Mutating a nanobody against bacterial PurS

The target is PurS, a protein of bacterial phosphoribosylformylglycinamidine synthase.

Target sequence: MKWEVEVWYKPGVTDAVGDSVKKGVGDLGISGVTSVKTGQVYIIEGKLDKKQIDKICSGLLANGIVQFYKIKKA

Starting nanobody, numbered sequentially: QVQLQESGGGLVQAGGSLRLSCAASGGTSSILNMAWFRQAPGKAREFAAGIGWDDGSTDYEDSVKGRFTISRDNAKNTMYLQMNSLKPEDTAVYYCAAGVTYYSGFTRQPGAWDYWGKGTQVTVSS

In silico complex, binder last:
């Protein structure tokens, strides 16, 4: 079974990589970008149930203070 | 893709019981969670109870805890809500919801649910 996990910063939390990309877009001469947000996608394959995937997300992949995650079956 | 059909609503006197059913069909293998929401006249649709589809874990809104029991029969792709000790305040349209995406921290919000039934009316008379 394949699981798709996305990890994102919560609304209002600084996304330093996103901010750097936004600056870089301006350096290319492109104006009008108001926000760039970044996240991580993990494709986890194995004999795992949703409870085990949730433990991986909450215990390893995401810092629950500043991030949230999405889980779905791939 | 996923289709949900509620049944079991009706009129009951306060203190009585009802059992709701929600049958799921279509792409049901992707379902992670199911829930019951309810909407009283003039109010927003609110979470009542939820169940993890694979592990059977349950979550109840405080106002129904101890009176309502959510359960599932995975062989029939059917979720149930046993409603005991019903009060007039439980009067609402009850909606079945199914989620194929789990959102950490947002599971009780209607926006976290991907598929919805048409609803079944529950009316509790005093």
């Amino acid at each position: 079974m394949k699981w798709e996990v996305e990890v994102w910063y919560k609304p209002g939390v600084t996304d330093a990589v996103g901010d750097s990309v936004k600056k870089g877009v301006g350096d290319l001469g492109i104006s009008g970008v108001t926000s760039v947000k970044t996240g991580q996608v993990y494709i986890i394959e194995g004999k795992l149930d949703k409870k085990q995937i949730d433990k991986i997300c909450s215990g390893l992949l995401a810092n629950g203070i500043v991030q949230f995650y999405k889980i779905k079956k791939a | 893709q996923v289709q949900l059909q509620e049944s079991g609503g009706g009129l009951v006197q306060a203190g009585g019981s009802l059992r709701l059913s929600c049958a799921a069909s279509g792409g049901t293998s992707s379902i992670l969670n199911m829930a019951w929401f309810r909407q009283a006249p003039g109010k927003a649709r609110e979470f009542a109870a939820g169940i993890g589809w694979d592990d059977g874990s349950t979550d109840y809104e405080d106002s129904v805890k101890g009176r309502f029991t959510i359960s599932r029969d995975n062989a029939k792709n059917t979720m149930y809500l046993q409603m005991n000790s019903l009060k007039p305040e439980d009067t609402a349209v009850y909606y079945c919801a199914a989620g194929v995406t789990y959102y950490s921290g947002f599971t009780r919000q209607p926006g976290a649910w991907d598929y919805w039934g048409k609803g079944t009316q529950v009316t509790v008379s005093s």

All structures and outcomes here come from computer prediction, and none has been measured at the bench.

The first design mutates the nanobody's asparagine 33 to aspartate and alanine 112 to glycine, and predicted binding improves. Asn33, in CDR1, has no steady contact, whereas Asp33 forms a salt bridge with the target's Lys50. Next door, Leu32 trades packing against the target's Ile71 for Lys50. Position 112, in CDR3, has no lasting contact before or after. The new charge pair is the likeliest explanation, though the mutations aren't tested separately. Both are kept, and this becomes the reference, the best design so far and the base for the next.

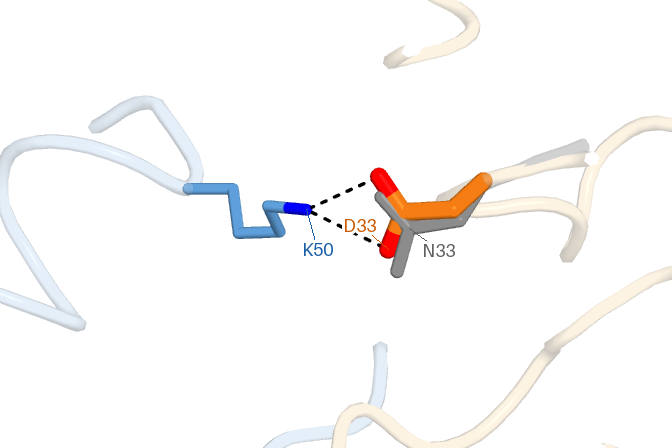
Asparagine 33 to aspartate beside the target's Lys50, with the old side chain gray, the new one orange and the target blue. Throughout, dashed lines are the polar contacts of just the one model drawn; the text follows the consensus of the predictions, so the two can differ.

Incorporating tyrosine 102 to histidine in CDR3 is expected to reduce affinity sharply. Tyr102 packs against the target's Tyr69 and Ile71 and hydrogen bonds to Ile71 backbone to backbone. Histidine keeps that bond and the Ile71 packing but exchanges Tyr69 for Lys50, and the nanobody's Phe106 comes off the target's Phe68. The smaller, more polar ring probably covers this hydrophobic patch less well. Tyrosine stays.

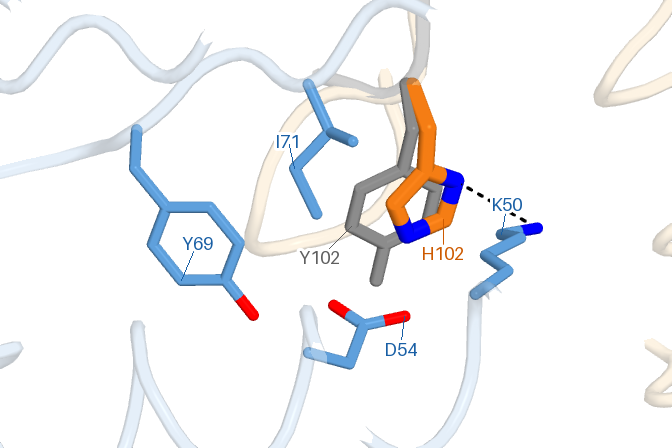
Tyrosine 102 to histidine, with the target's Lys50, Asp54, Tyr69 and Ile71.

What serine 29 to arginine does to predicted binding, relative to the reference, is essentially nothing. Both versions of this CDR1 residue make a backbone hydrogen bond to the target's Lys73, and arginine adds no contact. The side chain seems to matter little here, and the reference is unchanged.

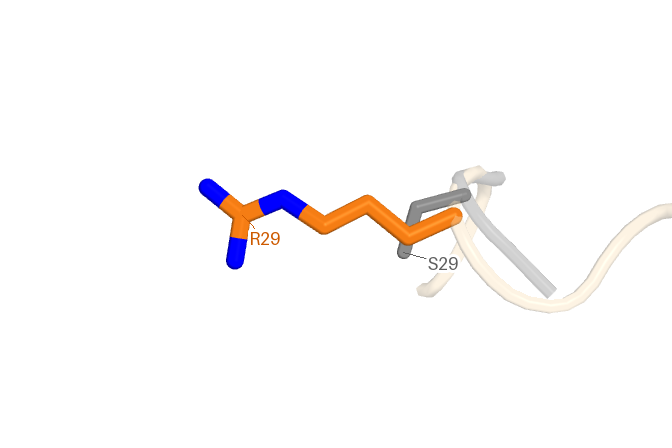
Serine 29 to arginine, with no target residue near enough to draw.

With aspartate 55 to alanine, tyrosine 102 to phenylalanine and serine 104 to glutamine, modelled binding worsens greatly. In the reference, Asp55 in CDR2 grazes the target's Lys51, Tyr102 sits on Tyr69 and Ile71, and Ser104 in CDR3 packs against Tyr69 and hydrogen bonds to its backbone. The variant can't be placed reliably, so there are no new contacts to compare. Glutamine may be too long for serine's spot, but the lost charge or tyrosine hydroxyl could matter too. None is kept.

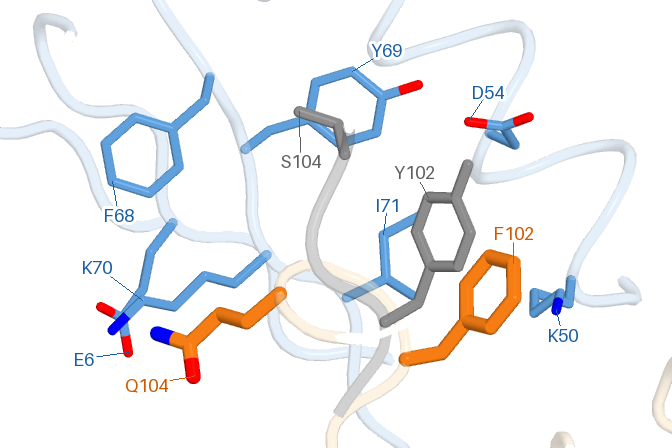
Tyrosine 102 to phenylalanine and serine 104 to glutamine, overlaid on the reference pose near the target's Lys50 and Phe68 through Ile71.

Introducing tyrosine 103 to phenylalanine is predicted to lower affinity. Either ring at this CDR3 position packs against the target's Lys70, so the contacts don't explain the drop. Since only the hydroxyl is removed, a polar tip may be preferable beside that lysine. The mutation is dropped.

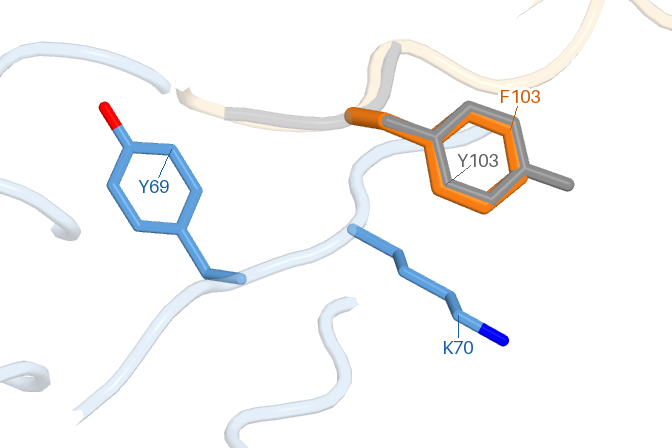
Tyrosine 103 to phenylalanine, with the target's Tyr69 and Lys70.

The variant with isoleucine 31 to glutamate and aspartate 54 to tyrosine has much weaker computed binding than the reference. Ile31 in CDR1 only brushes the target's Lys73, while the nanobody's Asp54 in CDR2 forms a salt bridge with it. Tyrosine can't supply that charge, and no dependable binding arrangement emerges. Losing the bridge is a plausible cause, though glutamate may contribute. Neither is carried forward.

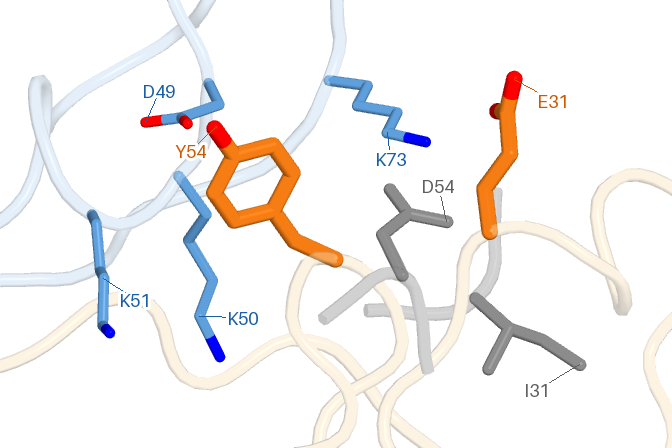
Isoleucine 31 to glutamate and aspartate 54 to tyrosine, overlaid on the reference pose with the target's Asp49, Lys50, Lys51 and Lys73.

Predicted binding with leucine 32 to valine, aspartate 55 to serine and tyrosine 103 to serine falls steeply. Leu32 had rested against the target's Trp3, Lys50 and Lys73, Asp55 at the edge of Lys51, and Tyr103 on Lys70. The variant's placement is uncertain. Every replacement is smaller, so lost packing could be responsible, but I can't single out a position. The reference stands.

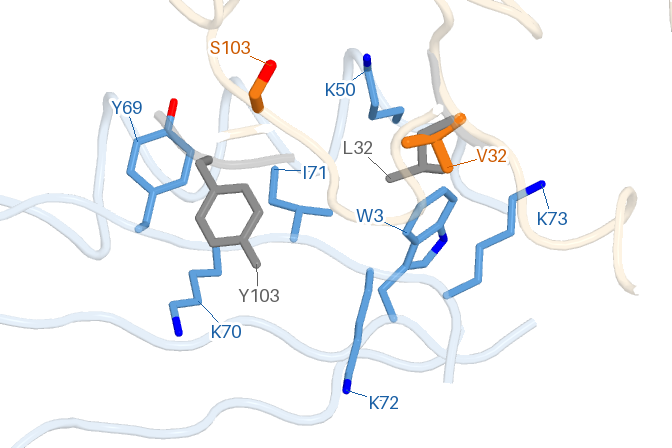
Leucine 32 to valine and tyrosine 103 to serine, overlaid on the reference pose near the target's Trp3, Lys50, Lys70 and Lys73.

Combining threonine 101 to valine, tyrosine 102 to tryptophan and tyrosine 103 to histidine is expected to reduce affinity. In CDR3, Val101 keeps threonine's packing on the target's Lys70 and adds Lys72. Trp102 retains tyrosine's contacts and also reaches the target's Lys50 and Asp54, while His103 stays on Lys70. Meanwhile the nanobody's Phe106 leaves Phe68. More contact evidently needn't mean a better fit, and all three are set aside.

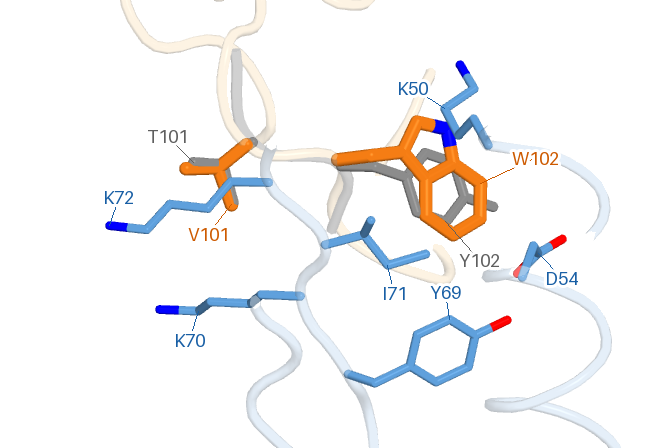
Threonine 101 to valine and tyrosine 102 to tryptophan, with the target's Lys50, Asp54 and Tyr69 through Lys72.

What valine 100 to isoleucine, threonine 101 to aspartate and serine 104 to tyrosine do to modelled binding is weaken it severely. Beforehand, Val100 in CDR3 skims the target's Ile71 and Lys72, Thr101 packs on Lys70, and Ser104 holds the backbone of Tyr69. Afterward the model finds no convincing complex. A bulky ring at 104 might disrupt that close backbone pairing, although the other mutations aren't ruled out. None is retained.

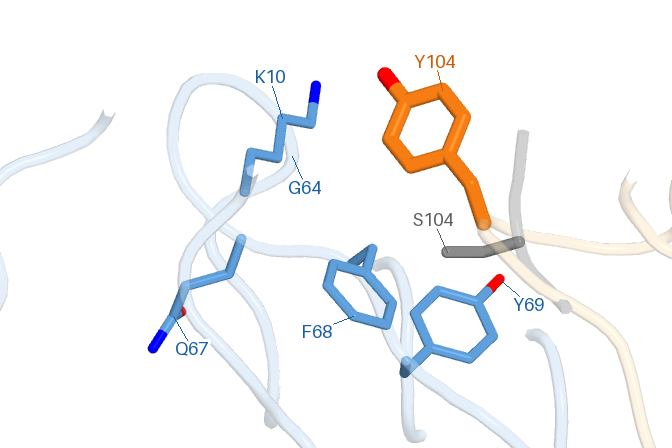
Serine 104 to tyrosine, with the target's Lys10, Gly64, Gln67, Phe68 and Tyr69.

Binding with tyrosine 102 to tryptophan alone is predicted to worsen. Tryptophan again preserves the contacts with the target's Tyr69 and Ile71 and extends to its Lys50 and Asp54, and Phe106 again loses Phe68. This mutation could therefore account for the earlier decline with Val101 and His103. Perhaps the larger ring nudges the loop out of its preferred fit. Tyrosine remains.

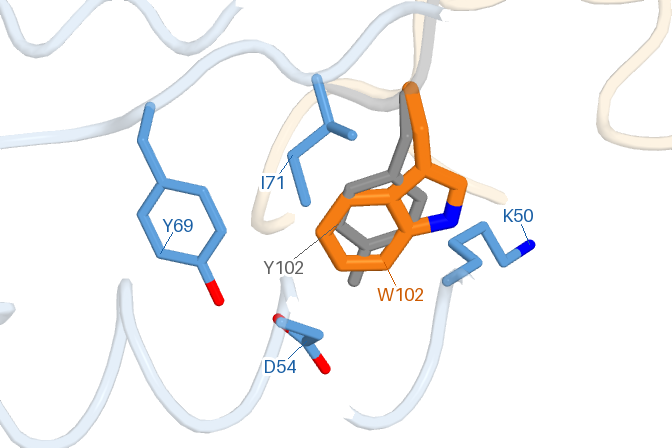
Tyrosine 102 to tryptophan, with the target's Lys50, Asp54, Tyr69 and Ile71.

Incorporating threonine 101 to valine, tyrosine 103 to glutamate and threonine 107 to glycine is expected to boost affinity. Val101 packs on the target's Lys72 as well as Lys70, plausibly suiting their hydrocarbon stems. Glu103 keeps the Lys70 packing and adds Phe68. Its charge may suit this lysine-rich surface, though it shows no salt bridge. Position 107, also in CDR3, makes no steady contact either way.

Elsewhere, Ile31 gains a backbone hydrogen bond to the target's Lys73 and Asp55 a salt bridge with Lys51. Phe106 loses Phe68 here too, so that loss needn't spoil a design. The credit belongs to the set, which becomes the new reference.

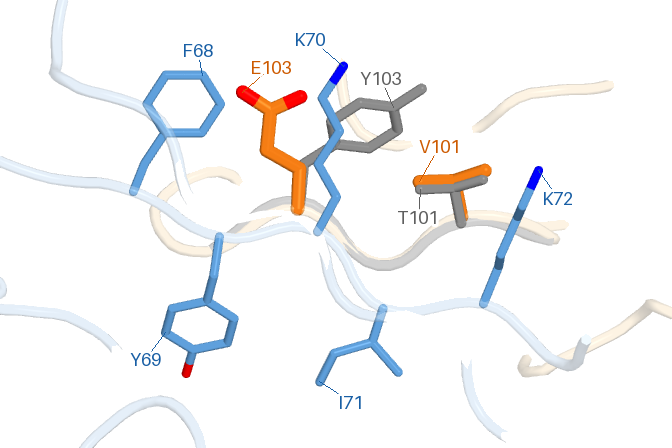
Threonine 101 to valine and tyrosine 103 to glutamate, with the target's Phe68 through Lys72.

The variant with leucine 32 to aspartate and valine 100 to glutamate cuts predicted binding drastically. Leu32 had packed on the target's Trp3 and Lys73, with Val100 just reaching Ile71 and Lys72. The mutant has no trustworthy placement. Despite the nearby lysines, these spots may need hydrophobic side chains, since shielding a charge from water is costly. Both mutations are discarded.

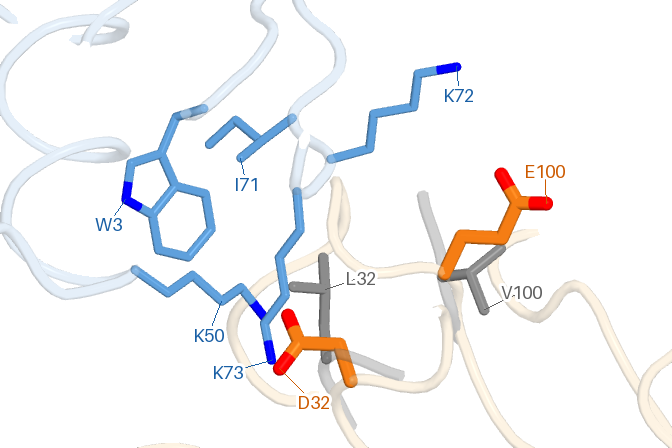
Leucine 32 to aspartate and valine 100 to glutamate, overlaid on the reference pose with the target's Trp3, Lys50 and Ile71 through Lys73.

Computed binding with tyrosine 102 to asparagine worsens dramatically. In the current reference, Tyr102 lies against the target's Lys50, Tyr69 and Ile71, with its backbone bonded to Ile71. With asparagine, the model can't settle the nanobody on the target. Taken with histidine and tryptophan, this suggests the site wants a ring of about tyrosine's size, so Tyr102 stays.

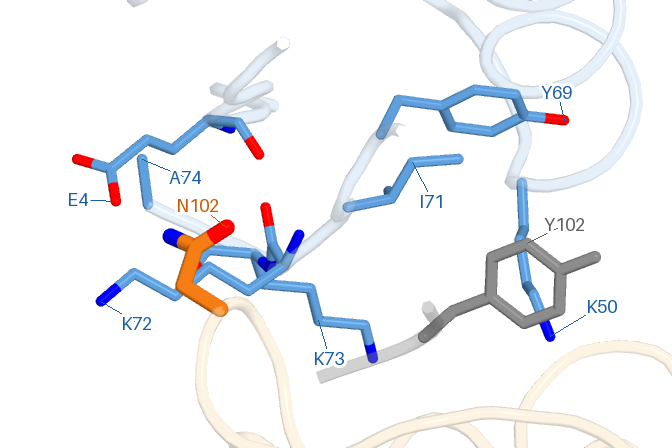
Tyrosine 102 to asparagine, overlaid on the reference pose near the target's Lys50, Tyr69 and Ile71.

Introducing phenylalanine 106 to leucine is predicted to raise affinity. By now this CDR3 position has no steady target contact, and leucine makes none either, so the contacts offer no explanation. An indirect effect on loop shape is possible. Leu106 joins the reference.

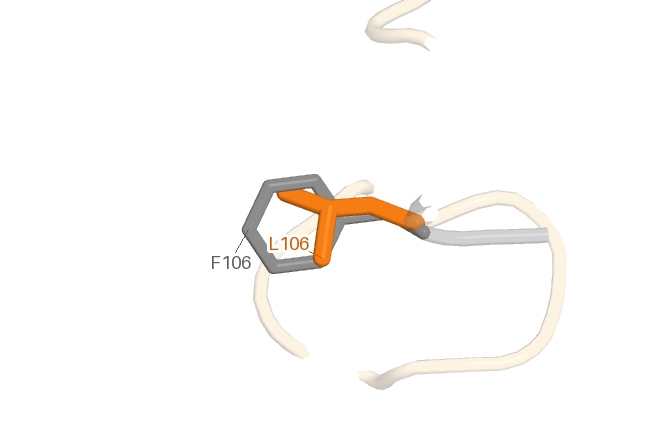
Phenylalanine 106 to leucine, with no target residue within drawing range.

What aspartate 33 to leucine, glutamate 103 to methionine and serine 104 to asparagine do to predicted binding is reduce it heavily. Asp33's packing and salt bridge with the target's Lys50 give way to a glancing touch from leucine. Met103 still packs on Phe68 and Lys70, and Asn104 retains serine's contacts with Tyr69. The broken bridge is the obvious suspect, consistent with the first design, but the charge at 103 also disappears and position 104 grows. The reference holds.

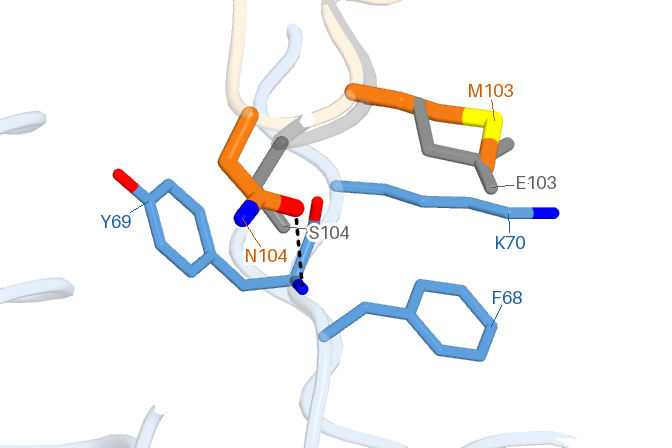
Glutamate 103 to methionine and serine 104 to asparagine, with the target's Phe68, Tyr69 and Lys70.

Modelled binding with serine 30 to isoleucine, leucine 32 to isoleucine and aspartate 54 to asparagine is far worse. Position 30, in CDR1, only grazes the target's Lys73 either way. The nanobody shifts, with Ile32 packing on Lys50 in place of Trp3 and Lys73. Neutral Asn54 loses the Lys73 salt bridge, and Ile31 loses its hydrogen bond there. Weakening the hold on Lys73 probably explains the drop, though no mutation is isolated. None is kept.

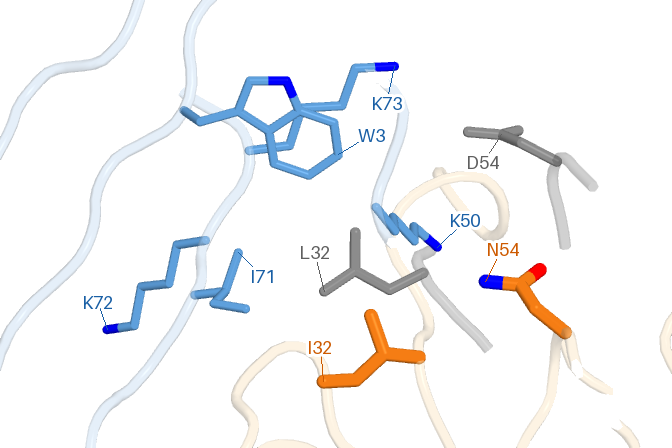
Leucine 32 to isoleucine and aspartate 54 to asparagine, with the target's Trp3, Lys50 and Ile71 through Lys73.

The best design overall carries Asp33, Val101, Glu103, Leu106, Gly107 and Gly112. It is predicted to bind far better than the starting nanobody, with a confidently modelled interface.

Final sequence: QVQLQESGGGLVQAGGSLRLSCAASGGTSSILDMAWFRQAPGKAREFAAGIGWDDGSTDYEDSVKGRFTISRDNAKNTMYLQMNSLKPEDTAVYYCAAGVVYESGLGRQPGGWDYWGKGTQVTVSS

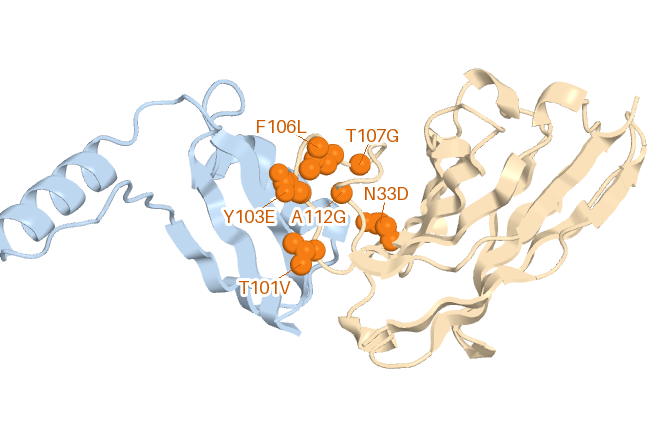
The final complex, with the target pale blue, the nanobody pale orange and the side chains that differ from the start as orange spheres.

For this target, the predictions favor a CDR3 whose backbone pairs with the target's strand at Tyr69 and Ile71. Tyrosine at nanobody position 102 has the clearest support, beating histidine, asparagine and tryptophan. Around it, the favored design has valine at 101 against the target's Lys70 and Lys72, glutamate at 103 against Phe68 and Lys70, and a small serine at 104. Leucine is preferred to phenylalanine at 106, for reasons unclear.

The predictions also favor nanobody aspartates at 33, 54 and 55, paired with the target's Lys50, Lys73 and Lys51 respectively. Leucine at 32 covers the target's Trp3, while positions 29 and 31 hold Lys73 through backbone hydrogen bonds. They argue against removing those acids, putting charge at 32 or 100, or enlarging 104, although these warnings all come from combined mutations. Acidic side chains appear most useful where they can reach a lysine without displacing hydrophobic packing.